Researcher: The target is a YebC/PmpR family DNA-binding transcriptional regulator from Gammaproteobacteria, possibly a single domain of it: NLGTDGSVAYMFEHKGQISFAPGVDEEALMDAALEAGADDVVVNDDGSIDVFTTFADFISVNEALAAAGFKGDEAEVTMIPSTTATLDLET

The starting design is a 68-residue minibinder: SPRERRQRRIVEEVIRRAERNVELGNREEMERILAELVAMLKEYRVPELREMIRDTYRRIRRRLRELP

This is the structural model for those sequences.
């Protein structure tokens, strides 16, 4: 339970995350990921890129990116903080 | 088709809003527009509209990276 010290409560959900090392053509990857159905594409300060998907779309998005020539360094379904349940968790 | 013409009007309006907020540097509004663009990509199937949406998404992401 990372980052839960204090009074803050987070909702977590299973999401797909596909990570790419720096050096990938950022705009081409972003375009391919969005076309494949990604929920978000974040370029980090070091140039690495994280592609986020729903749990249901993870495999298809990962396969589409690989077919387009983008092989991720790490691809996994993981728990990611979400704001979708804040209606019920207000203090 | 009537459905596609409506979708085009919506895409064009979102693009104009995106362009304004890119110019202004309004992080909160740009992030809201990104979510709208993704939602449109999940529903709209016309290839030209999808290309416009993706291009707009890329522009906003580039601009957000420029902000402090």
């Amino acid at each position: 339970n990372l980052g839960t010290d204090g009074s803050v409560a987070y909702m977590f959900e299973h999401k797909g995350q596909i990570s790419f090392a720096p050096g990938v053509d950022e705009e081409a990857l972003m375009d391919a990921a969005l076309e494949a159905g990604a929920d978000d594409v974040v370029v980090n300060d070091d140039g690495s890129i994280d592609v986020f998907t729903t749990f249901a779309d993870f495999i298809s998005v990962n396969e589409a990116l690989a077919a387009a020539g983008f092989k991720g360094d790490e691809a996994e379904v993981t728990m990611i903080p979400s704001t979708t349940a804040t209606l019920d968790l207000e203090t | 088709s009537p459905r596609e013409r409506r979708q085009r009007r919506i895409v064009e309006e979102v693009i104009r809003r995106a362009e304004r907020n890119v110019e202004l540097g309004n992080r909160e509004e740009m992030e809201r527009i990104l979510a709208e663009l993704v939602a449109m990509l999940k529903e709209y199937r016309v290839p030209e509209l999808r290309e416009m949406i993706r291009d707009t998404y890329r522009r906003i992401r580039r601009r957000l990276r420029e902000l402090p």

What does the site look like?

Modeller: It is strongly acidic. The target's helical E26, E27, D31 and E35 surround hydrophobic M30 and L34, beside a strand running from D39 to V43. The binder meets them with its second helix and its arginine-rich third. All structures and binding effects here are computed, not measured.

Researcher: The first variant has R to G at position 58 and R to A at position 61. Binder R58 packs on target E27, M30 and D31, pairing with D31. R61 touches M30, pairs with D40 and hydrogen-bonds to the V41 backbone. Tighter, looser or the same?

Modeller: Far looser, by prediction, with no reliable pose. Losing both salt bridges probably hurts, and glycine may weaken the helix, but the mutations can't be judged separately.

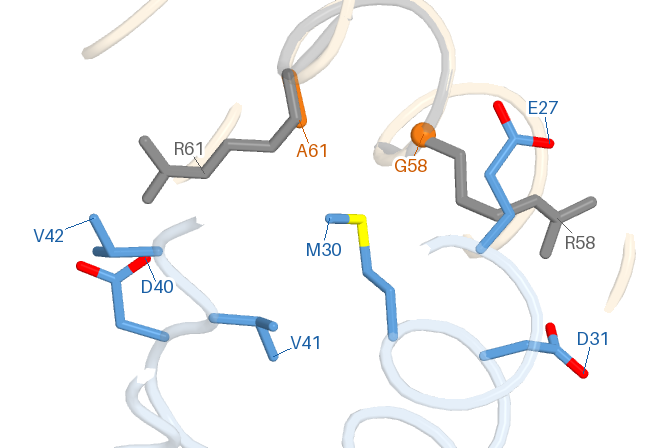
R to G at 58 and R to A at 61, overlaid on the earlier pose near target M30, D31 and D40, with old side chains gray, new ones orange and target residues blue. Here and below, any dashes link polar atoms that lie close in one sampled model; only those that persist from model to model count as bonds in the text.

Researcher: Take E to R at position 28, which has no stable target contact, with R to F at position 61, replacing the partner of target D40. Is that a tighter or looser binder than the start?

Modeller: Tighter in the model, so it becomes the current lead. Binder F61 packs on target E26, E27, M30, V41 and V43, while R28 makes no lasting contact. Binder R50 loses its salt bridge to E35. The ring plausibly covers a hydrophobic patch, though the added positive charge at 28 could also contribute.

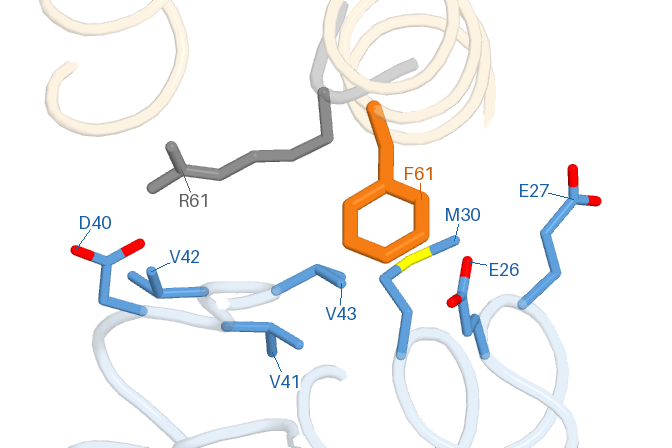
R to F at 61, with target E26, E27, M30, V41 and V43.

Researcher: Binder L41, in the second helix, only grazes target L34. What would you anticipate from L to A at position 41?

Modeller: A large predicted decline, with no dependable placement. So faint a contact doesn't explain that; perhaps leucine supports the packing of the binder's own helices.

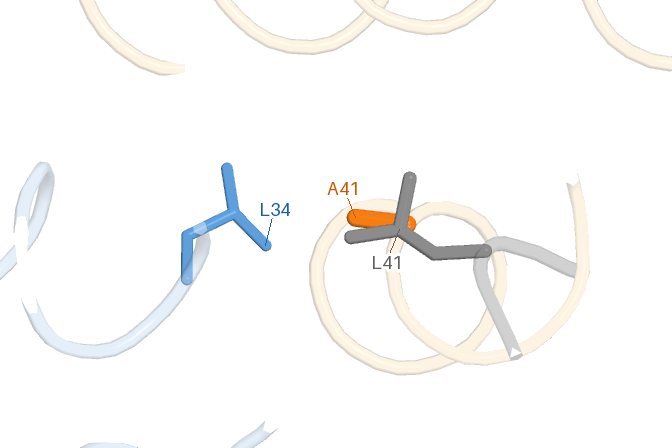
L to A at 41, with target L34.

Researcher: Binder R65, late in the third helix, packs on target E26 and V43 and pairs with E26. Is R to Q at position 65 expected to enhance or reduce affinity?

Modeller: It is expected to reduce it sharply, and no convincing complex emerges. Glutamine is shorter and neutral, so this end of the helix probably loses an electrostatic anchor.

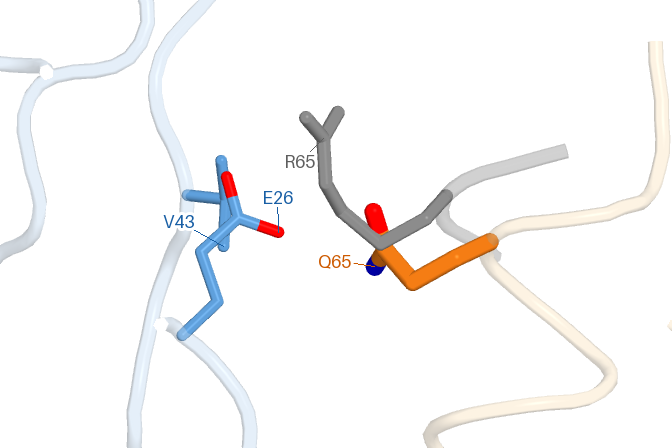
R to Q at 65, with target E26 and V43.

Researcher: Binder R54 pairs with target E35, and F61 covers the patch around M30. What's the outcome of R to I at position 54 with F to H at position 61?

Modeller: A predicted reduction. Binder I54 packs on target D31, L34 and E35, and R50 regains its bridge to E35. H61 keeps M30 and V43 and hydrogen-bonds to the V41 backbone, but leaves E26 and E27. The smaller, more polar ring may cover the patch less well, though either mutation could be responsible.

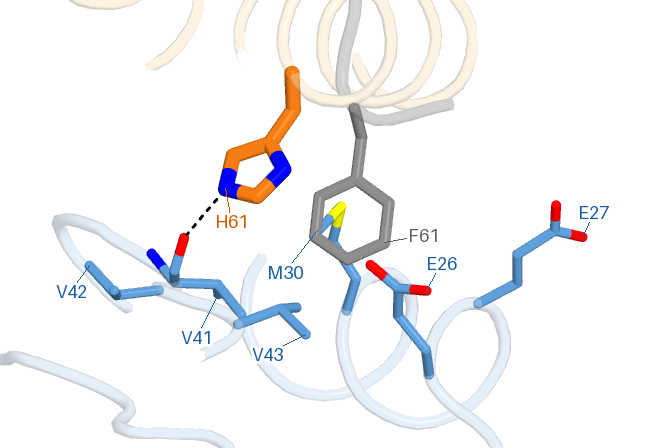
F to H at 61, with target M30, V41 and V43.

Researcher: Consider V to T at position 38, which rests on target D39, with F to Y at position 61, on the M30 patch. Is that a downgrade from the current lead?

Modeller: Yes, a large predicted downgrade, without a trustworthy pose. Each mutation adds a hydroxyl to a nonpolar side chain, which may be costly to bury, but this variant can't apportion the blame.

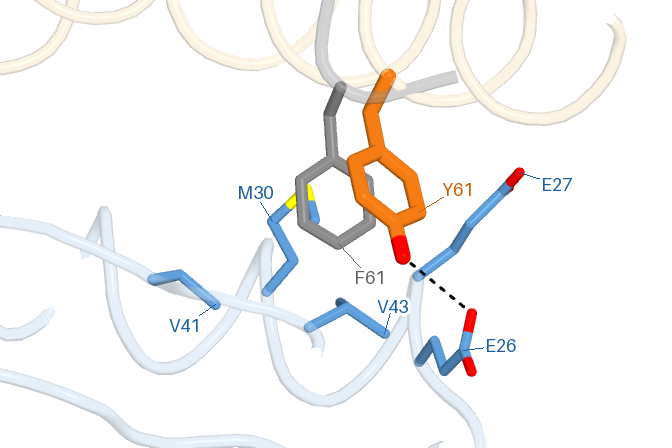
F to Y at 61, with target E26, E27, M30, V41 and V43.

Researcher: Now F to V at position 61 and R to G at position 65, where both original residues touch target E26 and V43. Your verdict?

Modeller: Much looser binding is predicted, and the binder finds no settled position. Valine has less reach than phenylalanine, and glycine offers E26 no charge, so both may contribute.

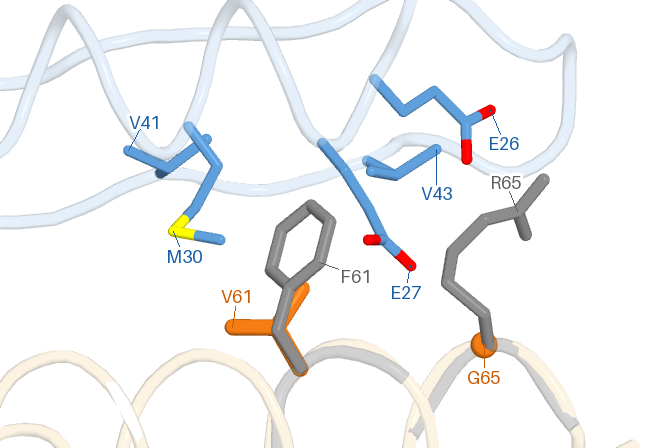
F to V at 61 and R to G at 65, overlaid on the earlier pose near target E26, M30 and V43.

Researcher: Binder L41 skims target L34, while Y57 packs on M30 and L34 and hydrogen-bonds to the V41 backbone. With L to I at position 41 and Y to F at position 57, is binding tighter or looser?

Modeller: Far looser, as modelled, with no credible docking. Phenylalanine lacks the hydroxyl for that hydrogen bond, and branched isoleucine may disturb helix packing. Neither effect is isolated.

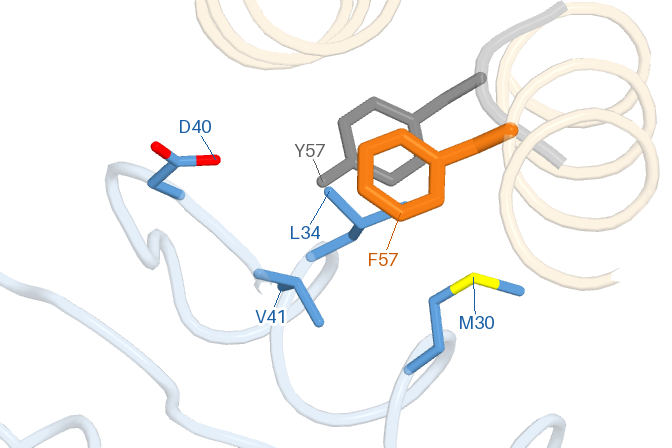
Y to F at 57, with target M30, L34, D40 and V41.

Researcher: Binder R62 packs against target E27 and forms a salt bridge with it. What do you anticipate from R to M at position 62?

Modeller: A decline in predicted binding. M62 still packs on E27, but without the charge pair. Binder R58 picks up a bridge to E27 while F61 loses touch with it, so the neighbouring arginine apparently can't fully compensate.

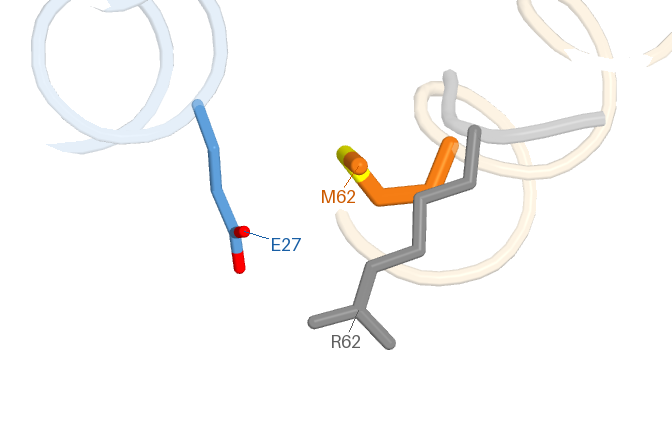
R to M at 62, with target E27.

Researcher: The binder's own L34, in its second helix, has no consistent contact with the target. Should L to K at position 34 enhance or reduce affinity?

Modeller: It is expected to enhance it greatly, and this variant becomes the current lead. Binder K34 forms a salt bridge with target D40 and hydrogen-bonds to the V41 backbone. R61 made those same interactions in the starting design. The likely advantage is that lysine restores them from another helix while F61 keeps the hydrophobic patch.

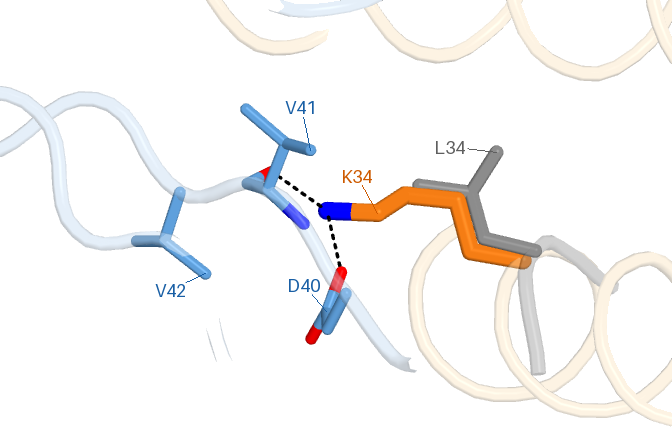
L to K at 34, with target D40, V41 and V42.

Researcher: With K34 in place, binder F61 still contacts target E26, E27, M30, V41 and V43. What's the outcome of F to Y at position 61 alone?

Modeller: A large predicted reduction. Y61 hydrogen-bonds to E26 and packs on E27, M30 and V43, but no longer on V41. Binder K34 loses its backbone hydrogen bond and R65 its packing on E26, although R54 gains contacts. Accommodating the hydroxyl seems to shift the interface, which would also fit the earlier tyrosine variant.

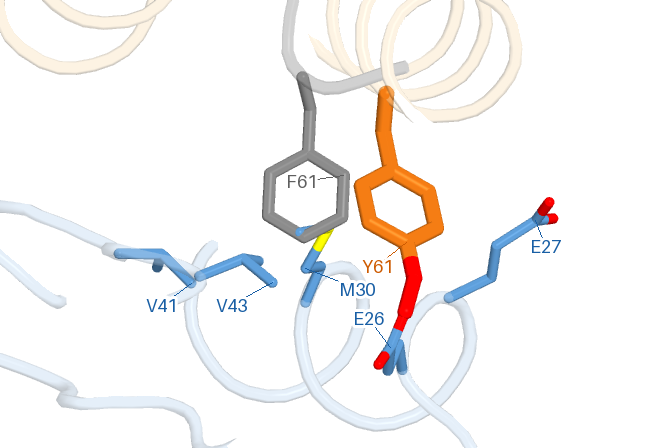
F to Y at 61, with target E26, E27, M30, V41 and V43.

Researcher: Binder R58 lies on target M30 and pairs with D31. Would R to K at position 58 count as a downgrade?

Modeller: Yes, the prediction is a downgrade. K58 keeps both interactions and also touches E27, while binder R50 and R54 gain salt bridges. However, K34 loses its bond to the target V41 backbone, and F61 slips off E26 and E27. Arginine's longer, flat-ended side chain may hold the arrangement in a way charge alone doesn't.

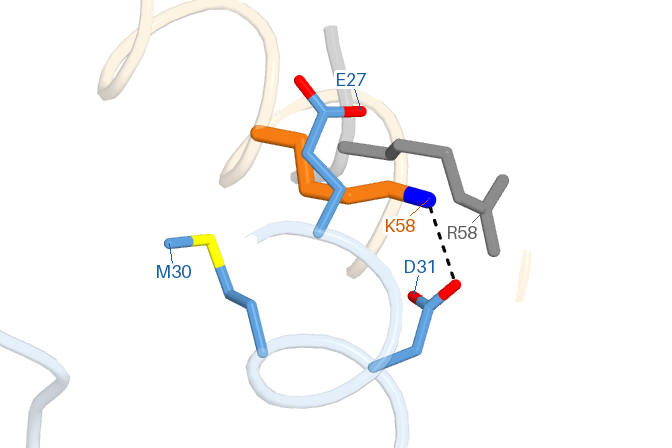
R to K at 58, with target E27, M30 and D31.

Researcher: Binder K42 pairs with target D39 and hydrogen-bonds to the G37 backbone, and F61 sits on the M30 patch. Your verdict on K to F at position 42 with F to M at position 61?

Modeller: Much looser in the predictions, with no well-defined pose. Phenylalanine can make neither of lysine's polar interactions, and methionine lacks a flat ring for the patch. Either loss could matter.

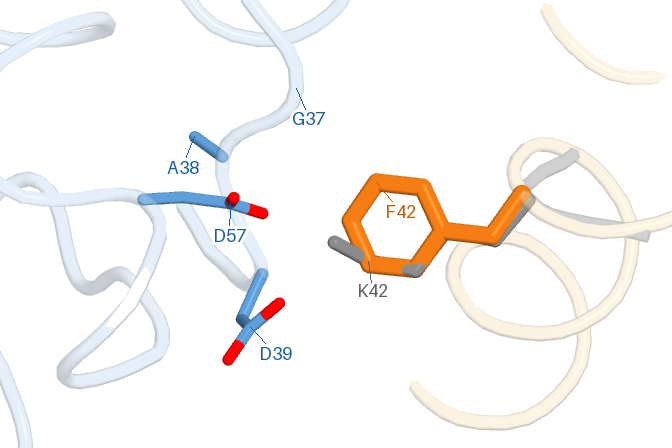
K to F at 42, overlaid on the earlier pose near target G37, A38, D39 and D57.

Researcher: Does R to Q at position 62, replacing the salt-bridge partner of target E27, make a tighter or looser binder?

Modeller: A looser one, computationally. Q62 packs on E27 and hydrogen-bonds to it. Since methionine also falls short, the positive charge is probably what counts here.

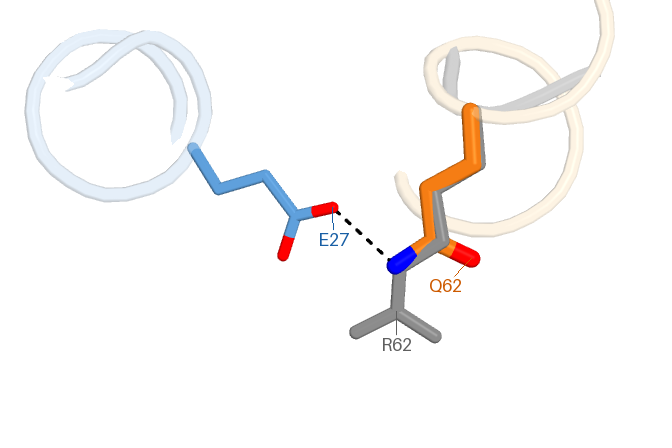
R to Q at 62, with target E27.

Researcher: What would you anticipate from K to W at position 42, where lysine engages target D39 and the G37 backbone?

Modeller: A steep predicted decline. W42 packs on target D39 and T54, but the salt bridge and backbone hydrogen bond are gone. Bulk appears to be a poor substitute beside this acidic loop edge.

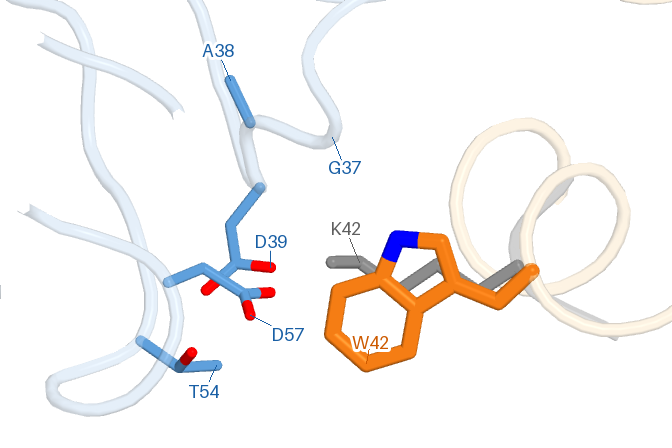
K to W at 42, with target G37, D39 and T54.

Researcher: And K to M at position 42, replacing that same partner of G37 and D39 with something similar in shape: enhancing or reducing?

Modeller: Expected to be strongly reducing. M42 only brushes target G37, A38 and D39. Together with the aromatic replacements, this suggests that lysine's charged amino group matters more than its chain.

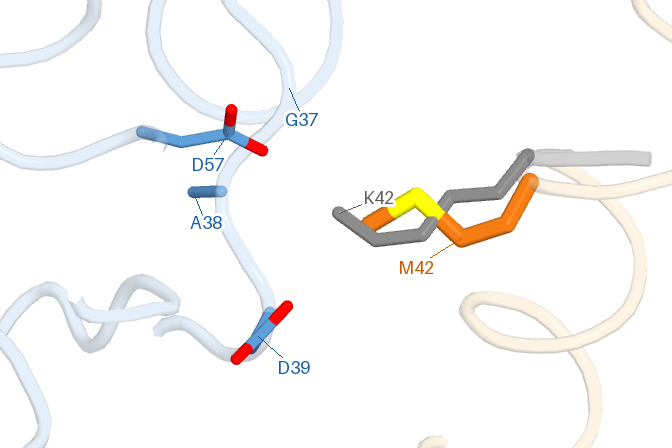
K to M at 42, with target G37, A38 and D39.

Researcher: Which design comes out best overall?

Modeller: The one with E to R at position 28, L to K at position 34 and R to F at position 61. Its modelled interface is confident, and it is predicted to bind far better than the start: SPRERRQRRIVEEVIRRAERNVELGNRREMERIKAELVAMLKEYRVPELREMIRDTYRRIFRRLRELP

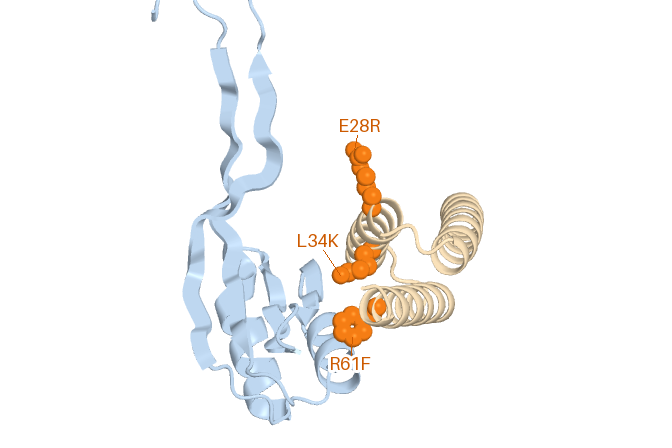
The whole final complex, with the target pale blue, the binder pale orange and side chains that differ from the start as orange spheres.

Researcher: So what does this target want from a binder?

Modeller: The predictions favor a hydrophobic centre ringed by positive charges. Binder F61 covers target M30, V41 and V43. Beside it, Y57 packs on M30 and L34 and hydrogen-bonds to D40 and the V41 backbone, though it is never mutated alone. Around them, binder K34 pairs with target D40, K42 with D39, R58 with D31, R62 with E27 and R65 with E26. Both lysines also hydrogen-bond to the target's backbone. Binder V38 rests on D39, and leucine is worth keeping at 41 despite its minimal contact.

The predictions disfavor neutral replacements at 42, 62 and 65, lysine at 58, alanine at 41 and tyrosine at 61. Binder E31 remains close to the like-charged target D40, a possible repulsion that these variants leave untested.